# Substitutions in a minibinder against a Branchiibius HTH luxR-type domain-containing protein

The target is an HTH luxR-type domain-containing protein from Branchiibius.

Target sequence: MVILHSSPIVAEALRHGVRALDPAVAIDTKYSWTDFARTWDFAASWVIVDAYLDDHVPLALKVRSLVRVRSGVIVLGTMYSPALRDRALAEGAVTWLEPAQPLPDIVTDICAVTAVRPHGRPVTPRPGTALTDRELQLAGLHASRRGLTPTAIGRSLGLAPSTVKAHIAATRRKYRENGIPVRSREELAAALIADGYLVADDDWRRQARW

Starting binder: MDTVEDLIDRFEVLVLFYRDTGVEEILERMDKVLRELMERFGGPDRGVIRRFLRRYERQIRLVARARAARRR

Predicted starting complex, target first:
Amino acid sequence: MVILHSSPIVAEALRHGVRALDPAVAIDTKYSWTDFARTWDFAASWVIVDAYLDDHVPLALKVRSLVRVRSGVIVLGTMYSPALRDRALAEGAVTWLEPAQPLPDIVTDICAVTAVRPHGRPVTPRPGTALTDRELQLAGLHASRRGLTPTAIGRSLGLAPSTVKAHIAATRRKYRENGIPVRSREELAAALIADGYLVADDDWRRQARW
Amino acid sequence: MDTVEDLIDRFEVLVLFYRDTGVEEILERMDKVLRELMERFGGPDRGVIRRFLRRYERQIRLVARARAARRR
């Protein structure tokens, strides 16, 4: 089991609580996506992931990546947006747990869920509405708080700017075909937030007050 | 026991992890998965592995350059 949470206090409290209920479980704690990605050996059958790691990697892409290698995923975070939860579940997260409850209850829920075998590959996305890995990665970078240009994304990822633009255009077309106008980067960001692919700036501010 | 499909899935996730983070240690992990795939190249999965090698040629070259740099 890996507990991946931006708060070391929360991660260590969960480690101790889970270990007290199941002393035989191997538990590791990580505090960032970067440190997790550097060292993760694919051996853990469960990852407890903070919804709000505050990096440029969408939660949906984190969940999708973990589920692809047959890890069970539990998301932990305050649910400011049902869309963020619904997207994480659609990508194959088993459940979403709220932190605003007694620690023993959170630990009990984790242990109850992890008694279930990890899910295989993700559930099938709705046809024509789900973003591909590339669309999610590139649209997420473009619509993120920094608002990277297709040229800057292309340099960062070793892609031609035309390839980046094509994936962003494919994302915009998916929204327009569903009656959602996405003419600007800001409109694209709003659409991605509404679909649970990005966290709203207001929700980042509310989370920062924890 | 890991299948060739499992190894390919791990390599693909490591490519995403490298793109997400830029962490150079991930290239070493990609190299380990690639070596394990190449050990199976003489077996029944040769066609699947050959298609994988063509698909990820750029990432494999990146891994090879990183390997050469570490030998110094």

Every structure here is predicted, and each reported effect rests on a computed assessment of the interface rather than a measurement.

## 1. R29→A

What happens when R29, in the binder's second helix, is cut back to alanine? The mutant is a poorer predicted binder than its parent, the starting design. R29 hydrogen-bonds to the backbone of the target's A37, R38 and W40, where a helix gives way to a loop, while alanine makes no lasting contact. Arginine is well suited to donating hydrogen bonds to such backbone carbonyls, and their loss probably explains the result.

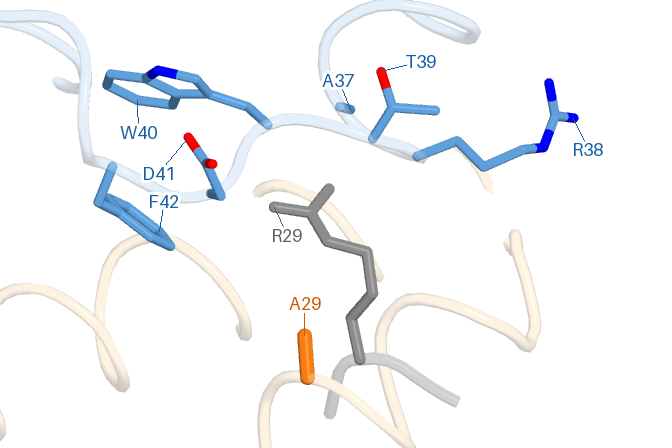
R29→A beside target residues A37 to F42, with the old side chain gray, the new one orange and the target's residues blue. Throughout, dashed lines are the polar contacts of just the one model drawn; only those that persist from model to model count as bonds in the text.

## 2. I26→T

How does I26→T, in the same helix, fare? The predicted effect is strongly negative. Isoleucine rests against the target's A37, which threonine hardly reaches. The smaller, more polar side chain seems to leave a nonpolar spot poorly covered.

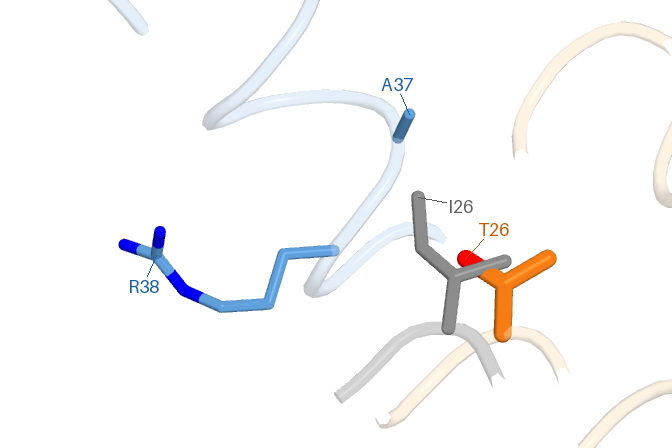
I26→T with the target's A37 and R38.

## 3. V23→E

What does V23→E do in the loop between the binder's first two helices? It gives a poorer predicted binder. Valine lies against the target's R38, and glutamate keeps that contact and adds one with T34. Yet no salt bridge to R38 appears, so the mutant may be crowding a polar group into a place that suits a compact, nonpolar one.

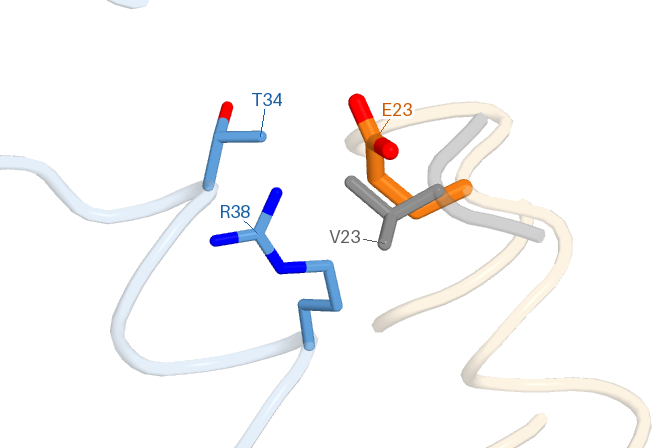
V23→E with the target's T34 and R38.

## 4. D6→K

Suppose D6→K reverses a charge in the binder's first helix: what follows? Predicted binding is essentially unchanged. Aspartate forms a salt bridge with the target's R70, whereas lysine finds no stable partner. That bridge apparently contributes little, and the starting design remains the parent.

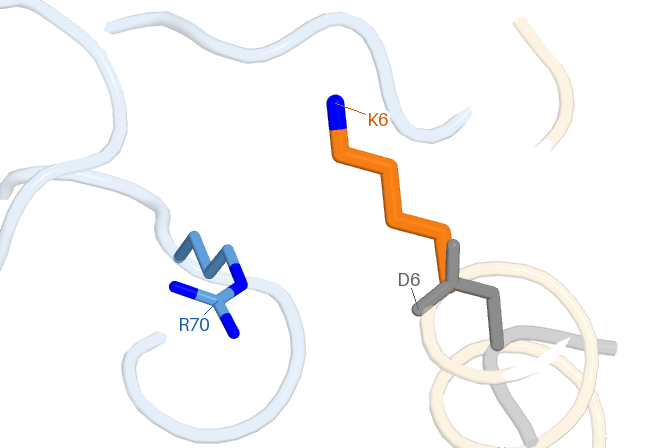
D6→K with the target's R70.

## 5. D6→E

And D6→E, which keeps the charge on a longer side chain? This mutant is a better predicted binder and becomes the parent. Glutamate only grazes the target's R70, giving up the salt bridge, while the binder's R19 picks up a contact with the target's Q137. These contacts do not clearly explain the gain, though glutamate generally favors a helix more than aspartate does.

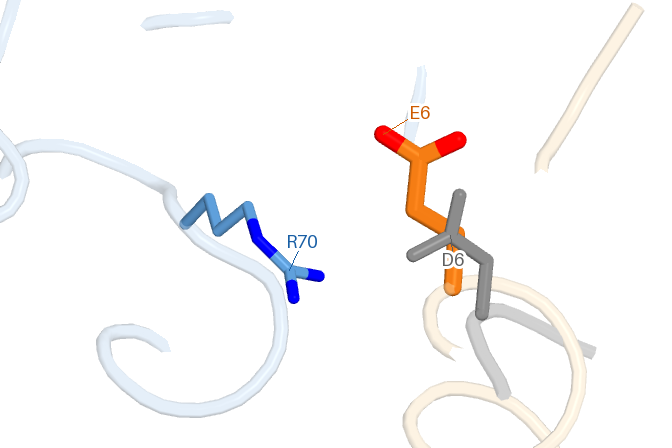
D6→E with the target's R70.

## 6. L14→F

What comes of L14→F, placing an aromatic ring in the first helix? The result is a much poorer predicted binder. Both leucine and phenylalanine lie against the target's F42, so the ring gains no new partner. Its bulk and rigidity may fit the space badly, although the contacts alone do not show this.

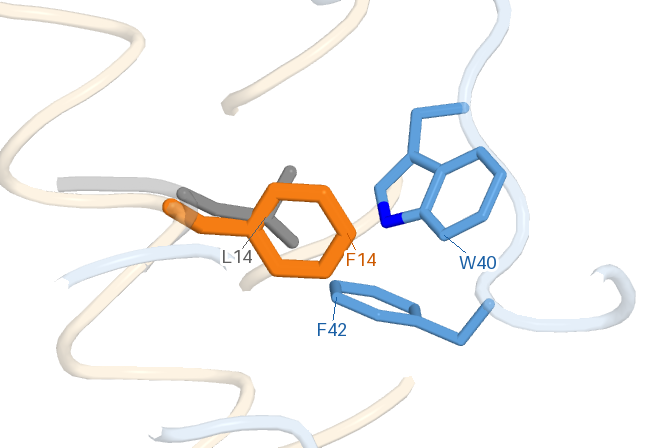
L14→F with the target's W40 and F42.

## 7. R10→E + R58→I

How do R10→E in the first helix and R58→I in the third act together? Their predicted effect is negative, and large. Position 10 touches the target's F42 before and after, while position 58 has no persistent target contact in either form. Arginine generally sits more favorably against an aromatic ring than glutamate does, which makes R10→E a suspect, but the pair cannot separate the two substitutions.

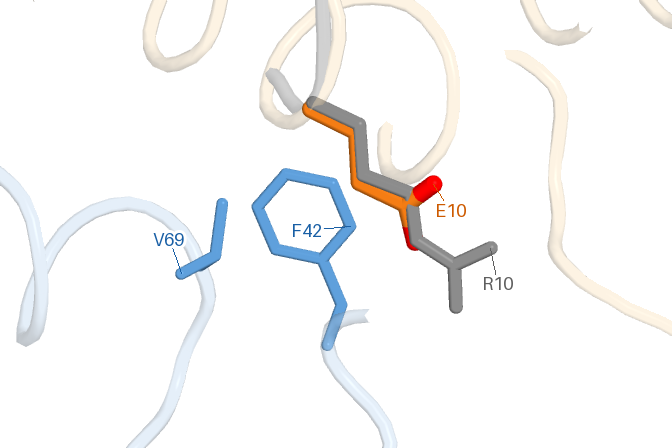
R10→E with the target's F42 and V69.

## 8. R29→K

What if position 29 keeps its positive charge, through R29→K? The predicted effect is negative. Lysine hydrogen-bonds to the backbone of the target's R38 and W40, but loses arginine's bond to A37 and its packing against R38. Elsewhere, the binder's D20 loses its bond to the target's W33, as it does with R29→A. Taken together, the two mutants suggest that arginine's broad guanidinium group matters beyond its charge.

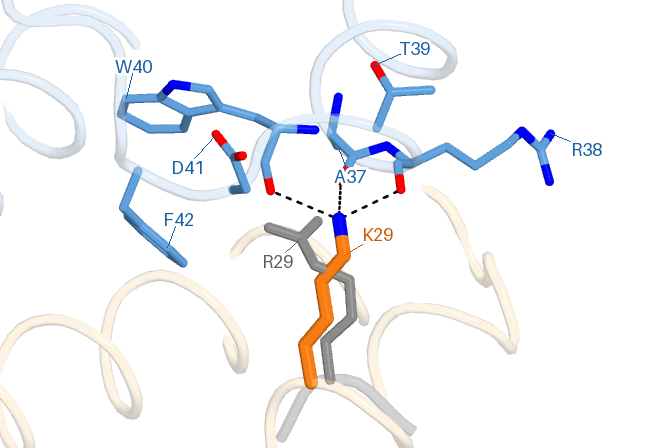
R29→K with the target's A37, R38, W40 and neighboring residues.

## 9. V23→Q

How does the loop respond to V23→Q, a polar but uncharged substitution? This is a poorer predicted binder than the parent. Glutamine lies against the target's R38, as valine does. Since glutamate also falls short, length or polarity is a likelier problem here than negative charge.

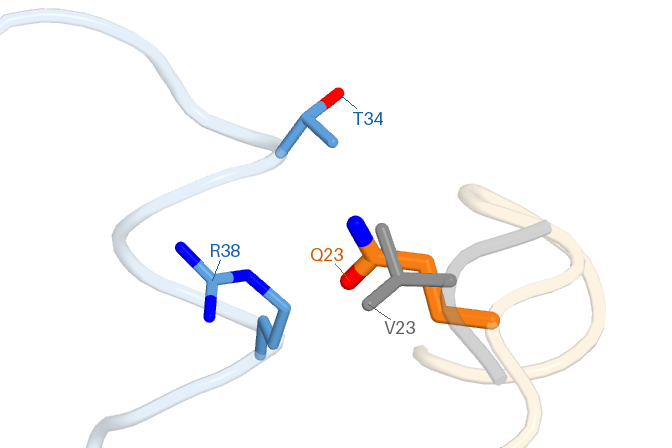
V23→Q with the target's T34 and R38.

## 10. F17→W + D20→Q

What do F17→W + D20→Q, about a turn apart in the first helix, bring? They make a better predicted binder, and both are carried forward. Phenylalanine contacts the target's W33, A37 and W40. Tryptophan keeps these, extends to F36, F42, S65 and L66, and hydrogen-bonds to S65.

At position 20, glutamine retains aspartate's hydrogen bond to the target's W33 and its contact with V57, but lacks the bond to Q137 and the backbone bond to H56. Fuller occupation of an aromatic pocket by the indole ring is a plausible source of the gain, though neither substitution is tested alone.

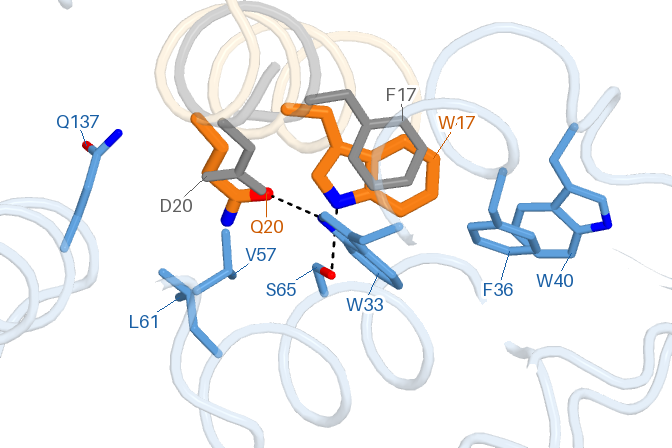
F17→W + D20→Q with target residues including W33, F36, W40, V57 and S65.

## 11. R10→K + L14→D

Where does R10→K + L14→D, also in the first helix, leave the design? It becomes a far poorer predicted binder. Both positions still touch the target's F42, but the binder's W17 no longer does. A carboxylate in place of leucine beside this ring is probably costly, although lysine may share the responsibility.

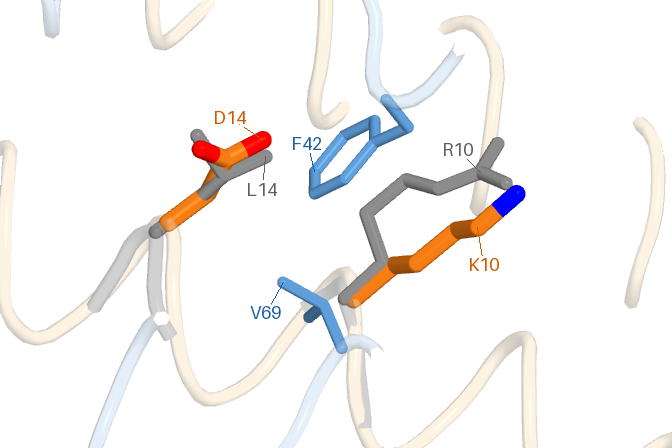
R10→K + L14→D with the target's F42 and V69.

## 12. R55→H

Does R55→H, in the binder's third helix, make a difference? The predicted effect is neutral, and the parent is kept. Neither arginine nor histidine holds a contact with the target, consistent with a position outside the interface.

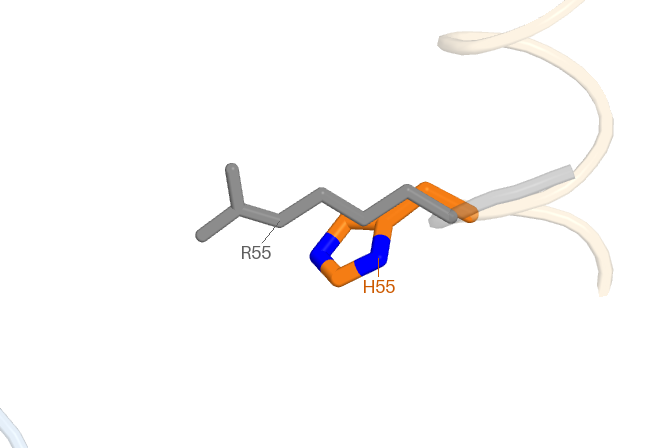
R55→H, with no target residue near enough to be drawn.

## 13. E5→R

What about E5→R, a charge reversal near the start of the first helix? The mutant and parent are comparable predicted binders, so E5 stays. Either side chain only brushes the target's R70, and so slight an encounter seems to leave the charge unimportant.

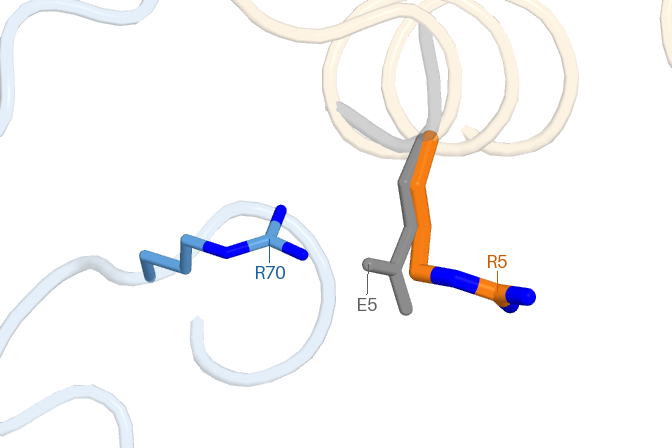
E5→R with the target's R70.

## 14. R19→F

What happens when R19→F exchanges a charge for a ring late in the first helix? The predicted effect is positive, and this mutant becomes the parent. R19 packs against the target's R134, bringing like charges close, and makes a backbone hydrogen bond to Q137. Phenylalanine lacks that bond but lies against R134, Q137, L157 and L159. The binder's Q20 also gains a hydrogen bond to Q137 and a backbone bond to the target's H56. Relieving repulsion and covering the leucines probably both help.

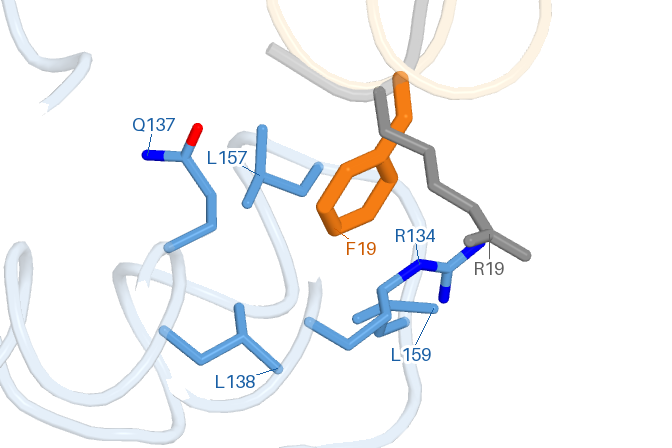
R19→F with the target's R134, Q137, L138, L157 and L159.

## 15. R58→V

How does the third helix take R58→V? Predicted binding holds level, and the substitution is not kept. Neither residue engages the target in a lasting way. This tolerance of a branched, nonpolar residue hints that R10→E drives the loss in mutant 7, though valine is not isoleucine and the parent differs.

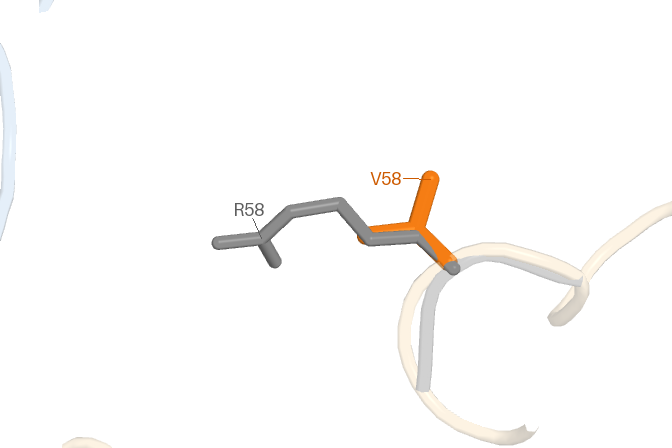
R58→V, with no target residue within drawing range.

## 16. L14→V

What does L14→V, a smaller nonpolar side chain, do? It yields a poorer predicted binder. Valine still touches the target's F42, but the binder's W17 loses its contact with that ring. With phenylalanine also unfavorable, and aspartate unfavorable as part of a pair, leucine appears to offer the best-matched size and shape among those tried.

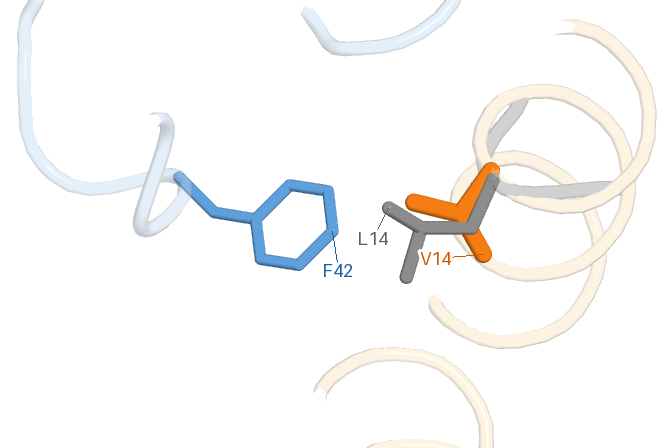
L14→V with the target's F42.

## What the target wants

The best design is mutant 14, carrying D6→E + F17→W + R19→F + D20→Q. It is a much better predicted binder than the starting design, and its interface is modelled with confidence.

Final binder: MDTVEELIDRFEVLVLWYFQTGVEEILERMDKVLRELMERFGGPDRGVIRRFLRRYERQIRLVARARAARRR

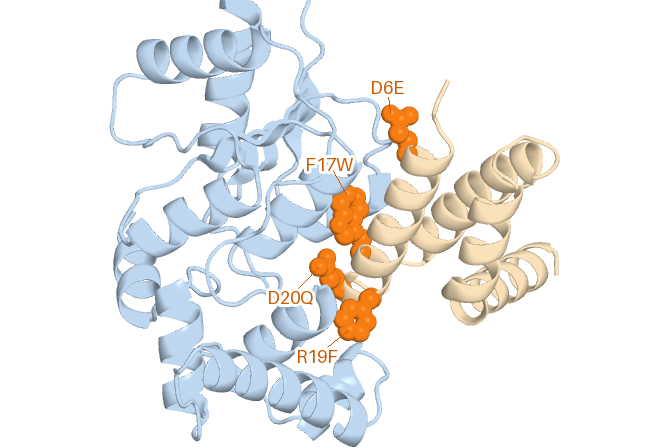
The final complex, with the target pale blue, the binder pale orange and the side chains that differ from the start as orange spheres.

The predictions favor an interface carried by the binder's first helix, the following loop and the start of the second helix. At position 17 they favor tryptophan, filling the pocket around the target's W33, F36 and W40 and bonding to S65. It comes paired with Q20, which bonds to the target's W33 and Q137. Position 19 does better with an aromatic ring against the target's L157 and L159 than with a positive charge beside R134.

Around this core, the predictions favor the binder's L14 and probably R10 against the target's F42, compact V23 against R38, nonpolar I26 against A37, and R29 bonding to the backbone of A37, R38 and W40. Glutamate is preferred at binder position 6 and forms a salt bridge with the target's R70 in the final model, though that bridge is not shown to cause the gain. Binder positions 5, 55 and 58 tolerate the single substitutions tried.

The changes to avoid, on these predictions, are resizing L14, putting polar residues at 23 or 26, replacing R29 even with lysine, and probably placing acidic side chains against the target's F42.